# Editing a minibinder against a Bifidobacterium PIN domain-containing protein

Target, a PIN domain-containing protein from Bifidobacterium: MKINESESSRRYPERAVVDTNVIVNVALGKDDTTDPSFLPRSERLLNDGIAGELELLLPSMVMIELSCNFVIRSGQSGQTRSRARDHKQRLIKWCYDCELPMVDLTADAAGWFSETPAVQNLRPGGAAILASAKYAHATHVYTWDDKFIRTVQQAREQGQTDIIACNPPMLPPTQGELELAGN

Starting binder: MEELYREKNELKEKHRRLKQEQFRLIRADVNGGEVPDEEFERRYEEIDKALEEIKEKAAEIAEAEAQ

The two are predicted to dock like this:
């Protein structure tokens, strides 16, 4: 059956998973690659997921990776461990406040992963995210991790998964953004 | 019916703007704490309250549509 071909439905798949590095890109406002297009693309994806333009799933592993990450950049000398922990806790709360549907790594997803050799080069964090996407029936994983993208692409070429790993898209302004600009 | 659709779109756009403000606030906090703690908490709570009000209005509209 063909899905409705309206312009809004073609911007996104119905269901996708977001990788940790997309969330981090929004929270820090930049990353080490310095590509200025990353931030608006990450923000648009997250905002569109929050608004329901797609079912954007947050794997539980993303929250674990955020919790284990103590890298909070500071322009202030003498930042204490307690202050760094406070900023991280605010980041964690903010991420939950986005209220994206969360997906867990299940035993069935781990089983699928153990039977899918083309993806077994992935580090455990990425592996958990991919397996969670498979179990949740997401067709896409949005990420900035080029190695992850290449690994999943190779697995697709070998017929071992249908999941597409790709960067957040570059999209035109929303209708509301155009109206605010006075157009 | 047209009024309900327009009202839903307005709430959706306001929600997007408030979330964008929240993105900027957390970014200012984690990039060296450019915002004092008291100001961060106040602004975050203000945004959070406004988002809750939007959710309440959206639920009212959804209930009205179900009638």
């Amino acid at each position: 059956m063909k899905i409705n071909e309206s312009e809004s439905s073609r911007r996104y798949p119905e269901r996708a998973v977001v990788d940790t590095n997309v969330i981090v890109n929004v929270a820090l406002g930049k990353d080490d690659t310095t590509d200025p297009s990353f931030l608006p693309r990450s923000e648009r994806l997250l905002n569109d997921g929050i608004a329901g333009e797609l079912e954007l799933l947050l794997p539980s592993m993303v929250m674990i990776e955020l919790s284990c990450n103590f890298v909070i950049r500071s322009g202030q000398s003498g930042q204490t461990r307690s202050r760094a922990r406070d900023h991280k806790q605010r980041l964690i709360k903010w991420c939950y406040d986005c209220e994206l549907p969360m997906v867990d790594l299940t035993a069935d997803a781990a089983g699928w992963f153990s039977e899918t050799p083309a993806v077994q080069n992935l580090r455990p964090g990425g592996a958990a995210i991919l397996a969670s996407a498979k179990y949740a029936h997401a067709t896409h994983v949005y990420t900035w991790d080029d190695k992850f993208i290449r690994t999943v692409q190779q697995a697709r070429e070998q017929g071992q998964t249908d999941i597409i790993a790709c960067n957040p898209p570059m999209l035109p302004p929303t209708q509301g953004e155009l109206e605010l600009a006075g157009n | 019916m047209e009024e309900l659709y327009r009202e839903k779109n307005e709430l959706k756009e306001k929600h997007r703007r408030l979330k964008q403000e929240q993105f900027r606030l957390i970014r200012a906090d984690v990039n060296g704490g450019e915002v004092p703690d008291e100001e961060f908490e106040r602004r975050y709570e203000e945004i959070d309250k406004a988002l809750e009000e939007i959710k309440e209005k959206a639920a009212e509209i959804a209930e009205a549509e179900a009638q």

Every structure and effect described here was computed, and none was measured.

## The His87 region and the acidic edge

Round 1 changed aspartate 29 to glutamate, and predicted affinity decreased sharply. In the parent, meaning the best design so far, Asp29 sat near the end of the binder's first helix. It hydrogen-bonded to the target's His87, formed a salt bridge with Arg90 and packed against both. Glutamate keeps the charge but carries it one carbon farther out, which may have been a poor fit. The edited binder could not be placed reliably on the target, so its contacts offered no explanation.

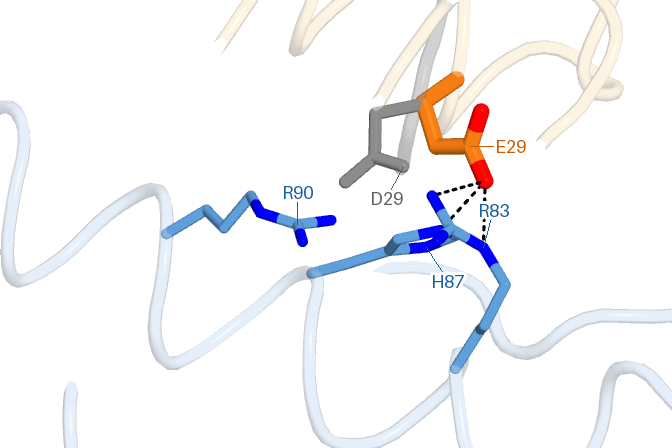
Aspartate 29 to glutamate near the target's Arg83, His87 and Arg90, with the old side chain in gray, the new one in orange and target residues in blue. Only one of the repeated predictions is pictured each time, with dashes for its possible hydrogen bonds; some don't hold up in repeat predictions, and the text doesn't count them.

In round 2, aspartate 29 to histidine decreased predicted affinity. His29 still hydrogen-bonded to the target's His87 and packed against it, but no longer reached Arg90, which also lost its salt bridge to the binder's Asp37. Weaker pairing with that arginine may have contributed in this parent. New contacts elsewhere, including a salt bridge from the binder's Arg24 to the target's Glu43, did not make up the difference.

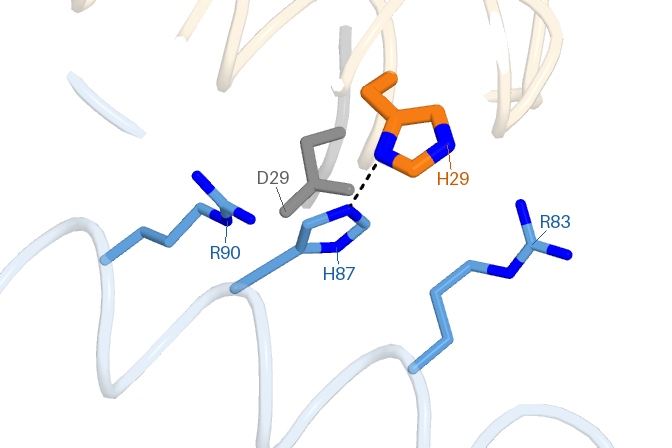
Aspartate 29 to histidine, with the target's Arg83, His87 and Arg90.

Round 3 took arginine 16 to histidine and brought a large decrease in predicted affinity. Arg16, earlier in the first helix, had formed salt bridges with the target's Asp48 and Glu53, despite lying near the like-charged Arg44. Histidine is shorter and mostly neutral, so it was probably a poor partner for this acidic edge. That remained an inference, since the model found no trustworthy arrangement for the complex.

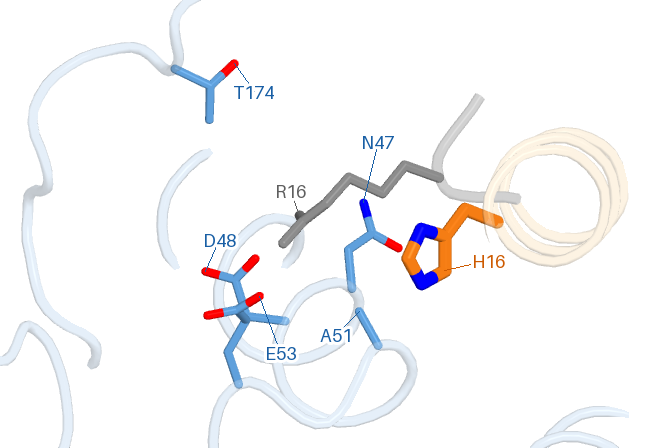
Arginine 16 to histidine, with the target's Asn47, Asp48, Ala51, Glu53 and Thr174.

Predicted affinity also decreased steeply with aspartate 29 to valine in round 4. Val29 kept a backbone hydrogen bond and packing with the target's His87, but lost the side-chain hydrogen bond and all contact with Arg90. Farther away, the binder's Arg16, Gln20 and Arg27 lost interactions with the target's Glu53, Glu43 and Leu39, respectively. Valine is nonpolar and branches next to the backbone, a shape that helices tolerate less well, and either property could have mattered. The starting design remained the parent.

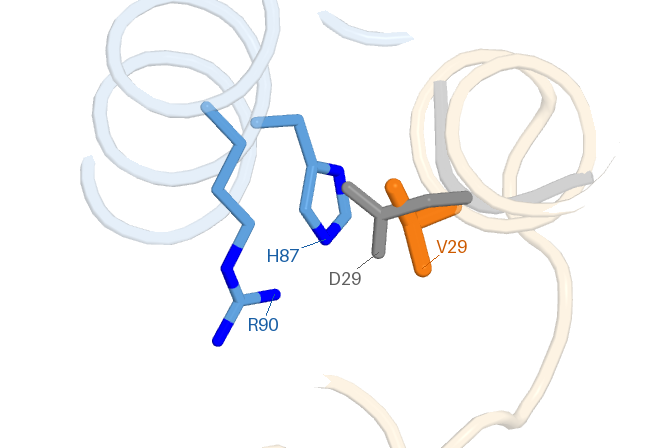
Aspartate 29 to valine, with the target's His87 and Arg90.

## The middle of the first helix

Round 5 changed phenylalanine 23 to methionine, and predicted affinity increased. Phe23 had lain at the center of the interface, against the target's Val26, Glu43, Leu46, Asn47, Ile50 and Trp94. Met23 packed against a narrower patch made of Val26, Ala27 and Trp94, and the binder shifted on the target. The binder's Arg16 moved away from the target's Arg44, gave up its salt bridge with Asp48 and settled against Ile50 and Ala51. The backbone of the binder's Lys19 also gained a hydrogen bond to Trp94.

A flexible hydrophobic chain may have let the helix seat better than the rigid ring did, even though it touched less of the target. This design became the parent.

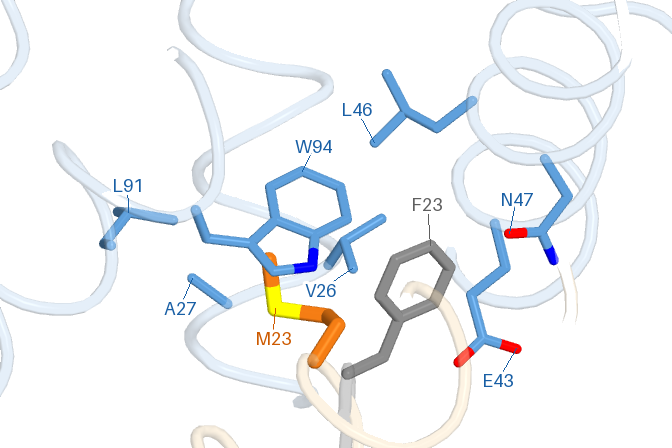
Phenylalanine 23 to methionine, with the target's Val26, Ala27, Glu43, Leu46, Asn47, Leu91 and Trp94.

Histidine 15 to glutamine, in round 6, decreased predicted affinity. His15 had packed against the target's Cys98, whereas Gln15 only grazed Ile50, Asp97 and Glu99. The neighboring binder residue, Arg16, also lost its packing on Ile50. The flat ring probably covered this partly nonpolar surface better than a flexible amide could.

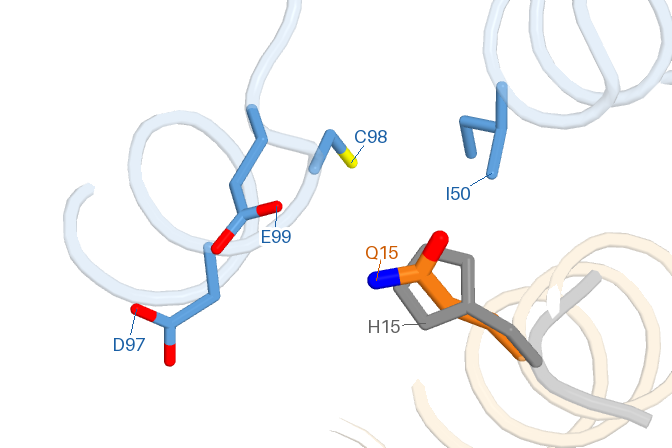
Histidine 15 to glutamine, with the target's Ile50, Asp97, Cys98 and Glu99.

With arginine 27 to lysine in round 7, predicted affinity decreased greatly. Arg27 had formed a salt bridge with the target's Glu43, hydrogen-bonded to the backbone of Val26, and packed against Ala27, Leu28, Gly29 and Leu39. Lys27 kept the salt bridge but lost the hydrogen bond, and packed only against Val26 and Ala27. The binder's Arg24 lost its own bridge to Glu43, and Arg16 came off the target's Ile50. Positive charge alone was evidently insufficient. The site seemed to need arginine's broad, flat guanidinium group, which can donate hydrogen bonds in several directions while lying against a surface.

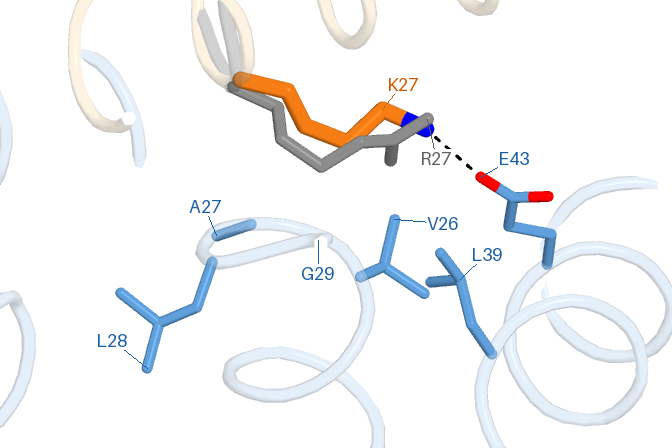
Arginine 27 to lysine, with the target's Val26, Ala27, Leu28, Gly29, Leu39 and Glu43.

Round 8, isoleucine 26 to leucine, increased predicted affinity. The binder's Ile26 had packed against the target's Arg90 and Trp94. Leu26 kept Arg90 and exchanged Trp94 for His87 and Leu91, along the same target helix. The two side chains have the same size and similar hydrophobicity, so shape was the likely cause. Leucine branches farther from the backbone and is generally more comfortable in a helix. The new parent carried both Met23 and Leu26.

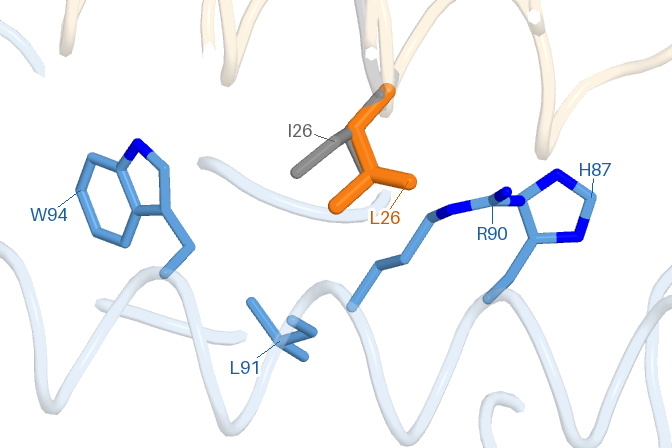
Isoleucine 26 to leucine, with the target's His87, Arg90, Leu91 and Trp94.

## The two ends of the interface

Round 9 changed aspartate 29 to tyrosine and left predicted affinity essentially unchanged. In this parent, Asp29 formed its salt bridge with the target's Arg83, while still hydrogen-bonding to and packing against His87. Tyr29 gave up those interactions and packed against Arg83, and the binder's Glu41 came close to the like-charged target residue Asp86. An aromatic ring lying along an arginine may have compensated for the lost polar contacts. Negative charge was therefore not essential here, at least in this parent, but the edit offered no gain and was not kept.

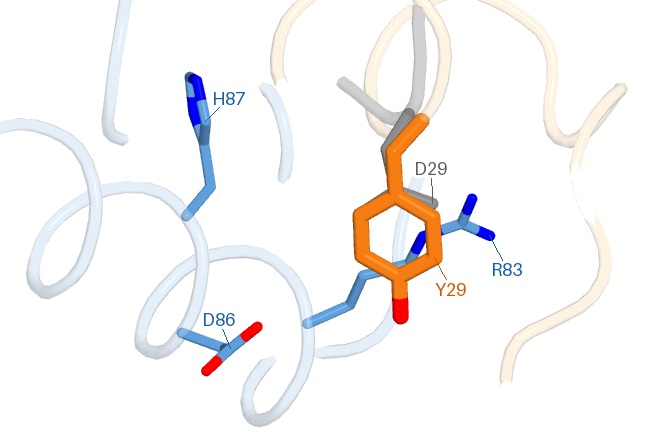
Aspartate 29 to tyrosine, with the target's Arg83, Asp86 and His87.

At the opposite end of the interface, lysine 12 to isoleucine decreased predicted affinity in round 10. Lys12 had packed against the target's Ala51 and hydrogen-bonded to its backbone. Ile12 retained the packing, but its side chain could not donate a hydrogen bond, which plausibly accounted for the cost. A new bond from the backbone of the binder's Asp29 to the target's Gln79 did not offset it.

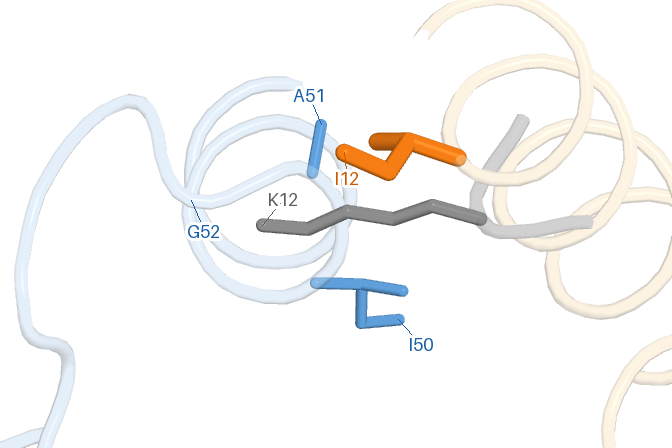
Lysine 12 to isoleucine, with the target's Ile50, Ala51 and Gly52.

Round 11 took aspartate 29 to threonine, and the result was a decrease in predicted affinity. Thr29 lost the salt bridge with the target's Arg83 and made only faint contact with His87, although the backbone of the binder's Leu26 gained a hydrogen bond to that histidine. Like valine, threonine is short and branched near the backbone. It seemed to provide neither aspartate's polar fit nor the packing that tyrosine had offered in its place.

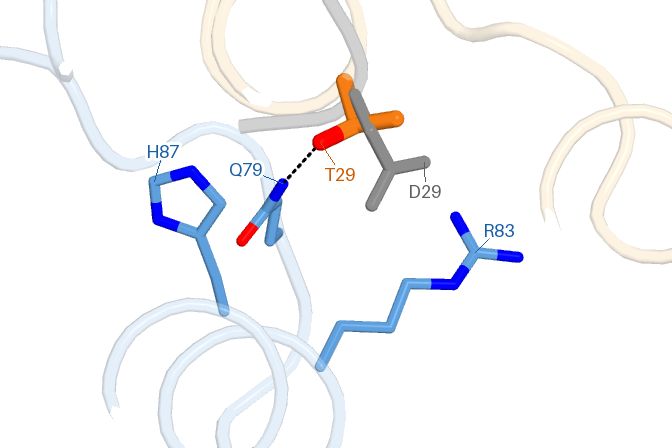
Aspartate 29 to threonine, with the target's Gln79, Arg83 and His87.

Predicted affinity held about steady for aspartate 37 to serine in round 12. Asp37, on the binder's second helix, had formed a salt bridge with the target's Arg83, which Ser37 hardly reached. Salt bridges at the rim compete with water and often contribute little, and the binder's Asp29 was also available to pair with this arginine. The parent kept Asp37.

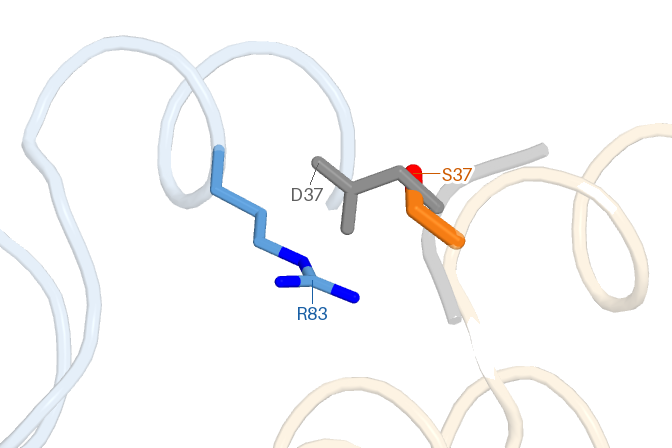
Aspartate 37 to serine, with the target's Arg83.

## Around the target's Trp94 and Asp97

Round 13 changed lysine 19 to tryptophan, and predicted affinity decreased by a wide margin. Lys19, in the first helix, had packed against the target's Ile50, Trp94, Asp97 and Cys98 and made hydrogen bonds with Trp94. Trp19 kept all of these and reached Leu46 too, so the trouble appeared to lie elsewhere.

The binder's Lys12 lost its hydrogen bond to the target's Ala51, Arg16 came off that same residue, and Leu26 came off His87. The binder's Glu52 gained a salt bridge with the target's Lys93 but also approached the like-charged Asp97. The bulky ring may have nudged the helix out of place, improving its own contacts at the expense of others.

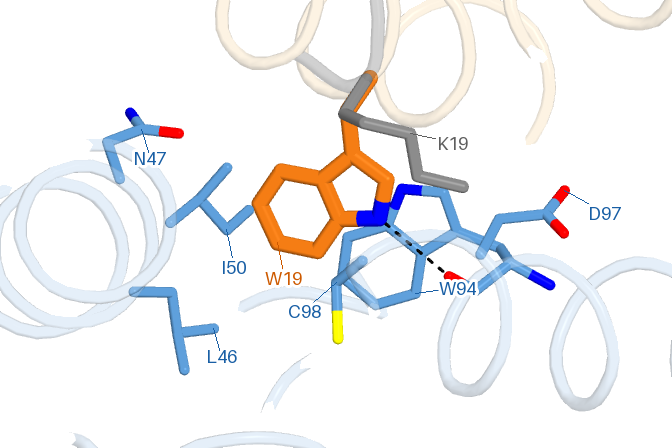
Lysine 19 to tryptophan, with the target's Leu46, Asn47, Ile50, Trp94, Asp97 and Cys98.

A large decrease in predicted affinity followed glutamine 22 to tyrosine in round 14. Both side chains packed against the target's Trp94, so the ring found no new partner. The binder's Lys12 lost its hold on the target's Ala51, and Lys19 traded packing on Asp97 for a hydrogen bond to its backbone. At the far end, the backbones of the binder's Asp29 and Val30 gained hydrogen bonds to the target's Gln79. The pattern suggested that extra bulk beside Trp94 had tilted the helix.

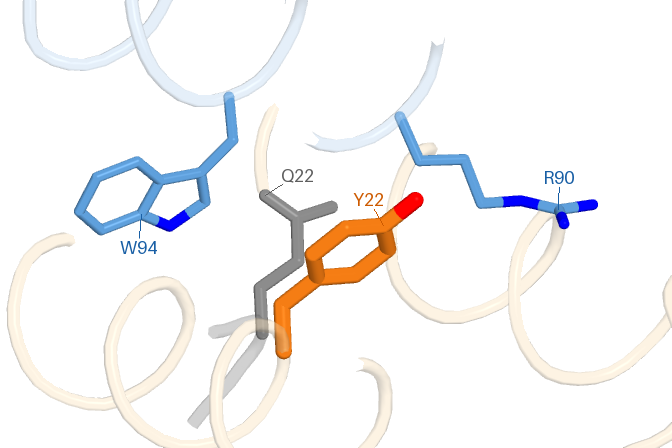
Glutamine 22 to tyrosine, with the target's Arg90 and Trp94.

In round 15, lysine 55 to isoleucine decreased predicted affinity. This second-helix position only brushed the target's Glu99, both before and after the edit, so the contacts did not explain the result. Lysine may have supplied a longer-range attraction to the acidic Asp97 and Glu99, or simply suited an exposed helical site better.

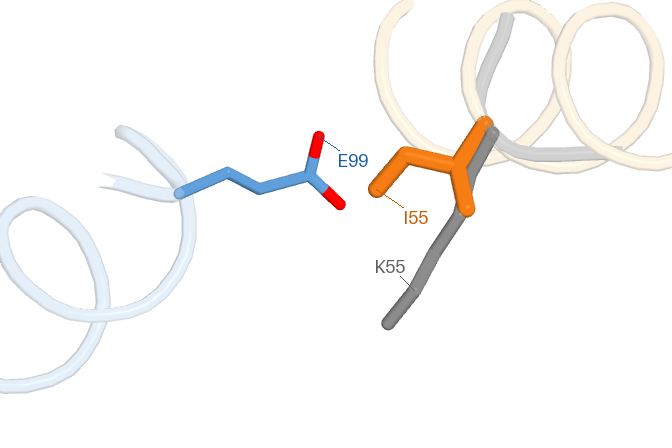
Lysine 55 to isoleucine, with the target's Glu99.

Round 16 changed lysine 19 to methionine, and predicted affinity increased. Met19 preserved the packing against the target's Ile50, Trp94, Asp97 and Cys98, along with the hydrogen bond from its own backbone to Trp94. It lost lysine's bond to the backbone of Trp94, while the binder's Lys55 gained a salt bridge with Asp97. Methionine resembles lysine's slender chain without the charge. It probably filled this largely hydrophobic site without the cost of partly burying an amine, and without tryptophan's bulk. The edit was kept.

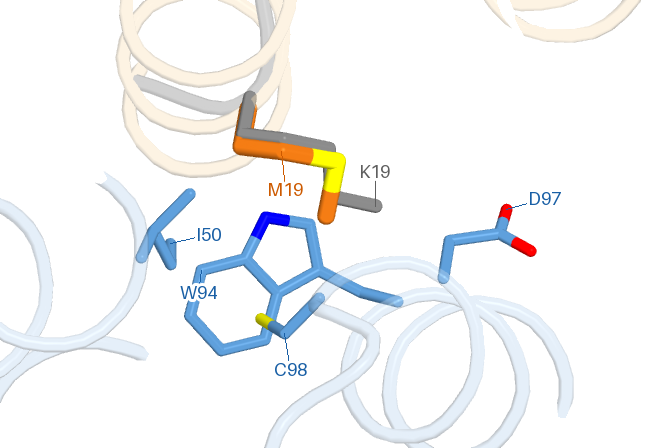
Lysine 19 to methionine, with the target's Ile50, Trp94, Asp97 and Cys98.

## The resulting complex

The best design combined phenylalanine 23 to methionine, isoleucine 26 to leucine and lysine 19 to methionine. Its predicted affinity was far higher than that of the starting binder, and its interface was modelled with confidence. All three edits lay on one face of the first helix. In this model, Leu26 packed only against the target's Arg90, so its earlier contacts with His87 and Leu91 were less certain features of the fit.

Final binder: MEELYREKNELKEKHRRLMQEQMRLLRADVNGGEVPDEEFERRYEEIDKALEEIKEKAAEIAEAEAQ

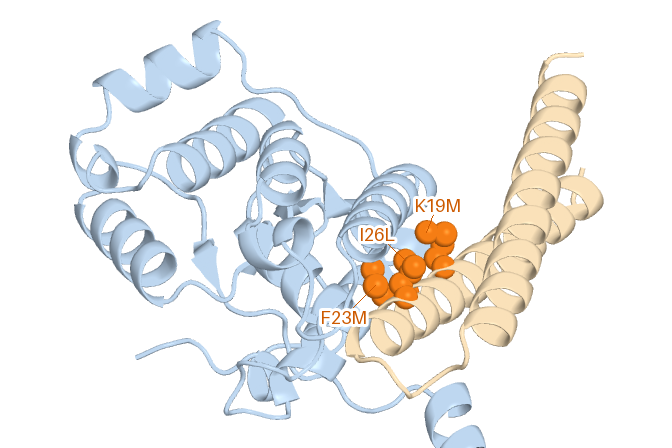
The whole final complex, with the target in pale blue, the binder in pale orange and the side chains that differ from the start as orange spheres.

## What the target wants from a binder

The predictions favored a helix with moderately sized hydrophobic side chains facing the target's Val26, Ile50, Arg90 and Trp94. Methionine suited binder positions 19 and 23, and leucine suited position 26. Large aromatic rings were disfavored at positions 19, 22 and 23, even where they touched more of the target.

Around that core, the predictions favored keeping Arg27 against the target's Glu43 and the backbone of Val26, His15 against Cys98, and Gln22 against Trp94. They also supported Lys12 and Arg16 near the target's Ala51, although Arg16 was tested only before the binder shifted, and Lys55 near the acidic Asp97 and Glu99. Position 29 did best with aspartate or tyrosine beside the target's Arg83, while the salt bridge from position 37 appeared dispensable.

The edits to avoid, by these predictions, were short branched residues or histidine at position 29, histidine at 16, and isoleucine in place of the rim lysines. Keeping the charge did not make an edit safe, as glutamate at 29 and lysine at 27 each brought a large decrease in predicted affinity.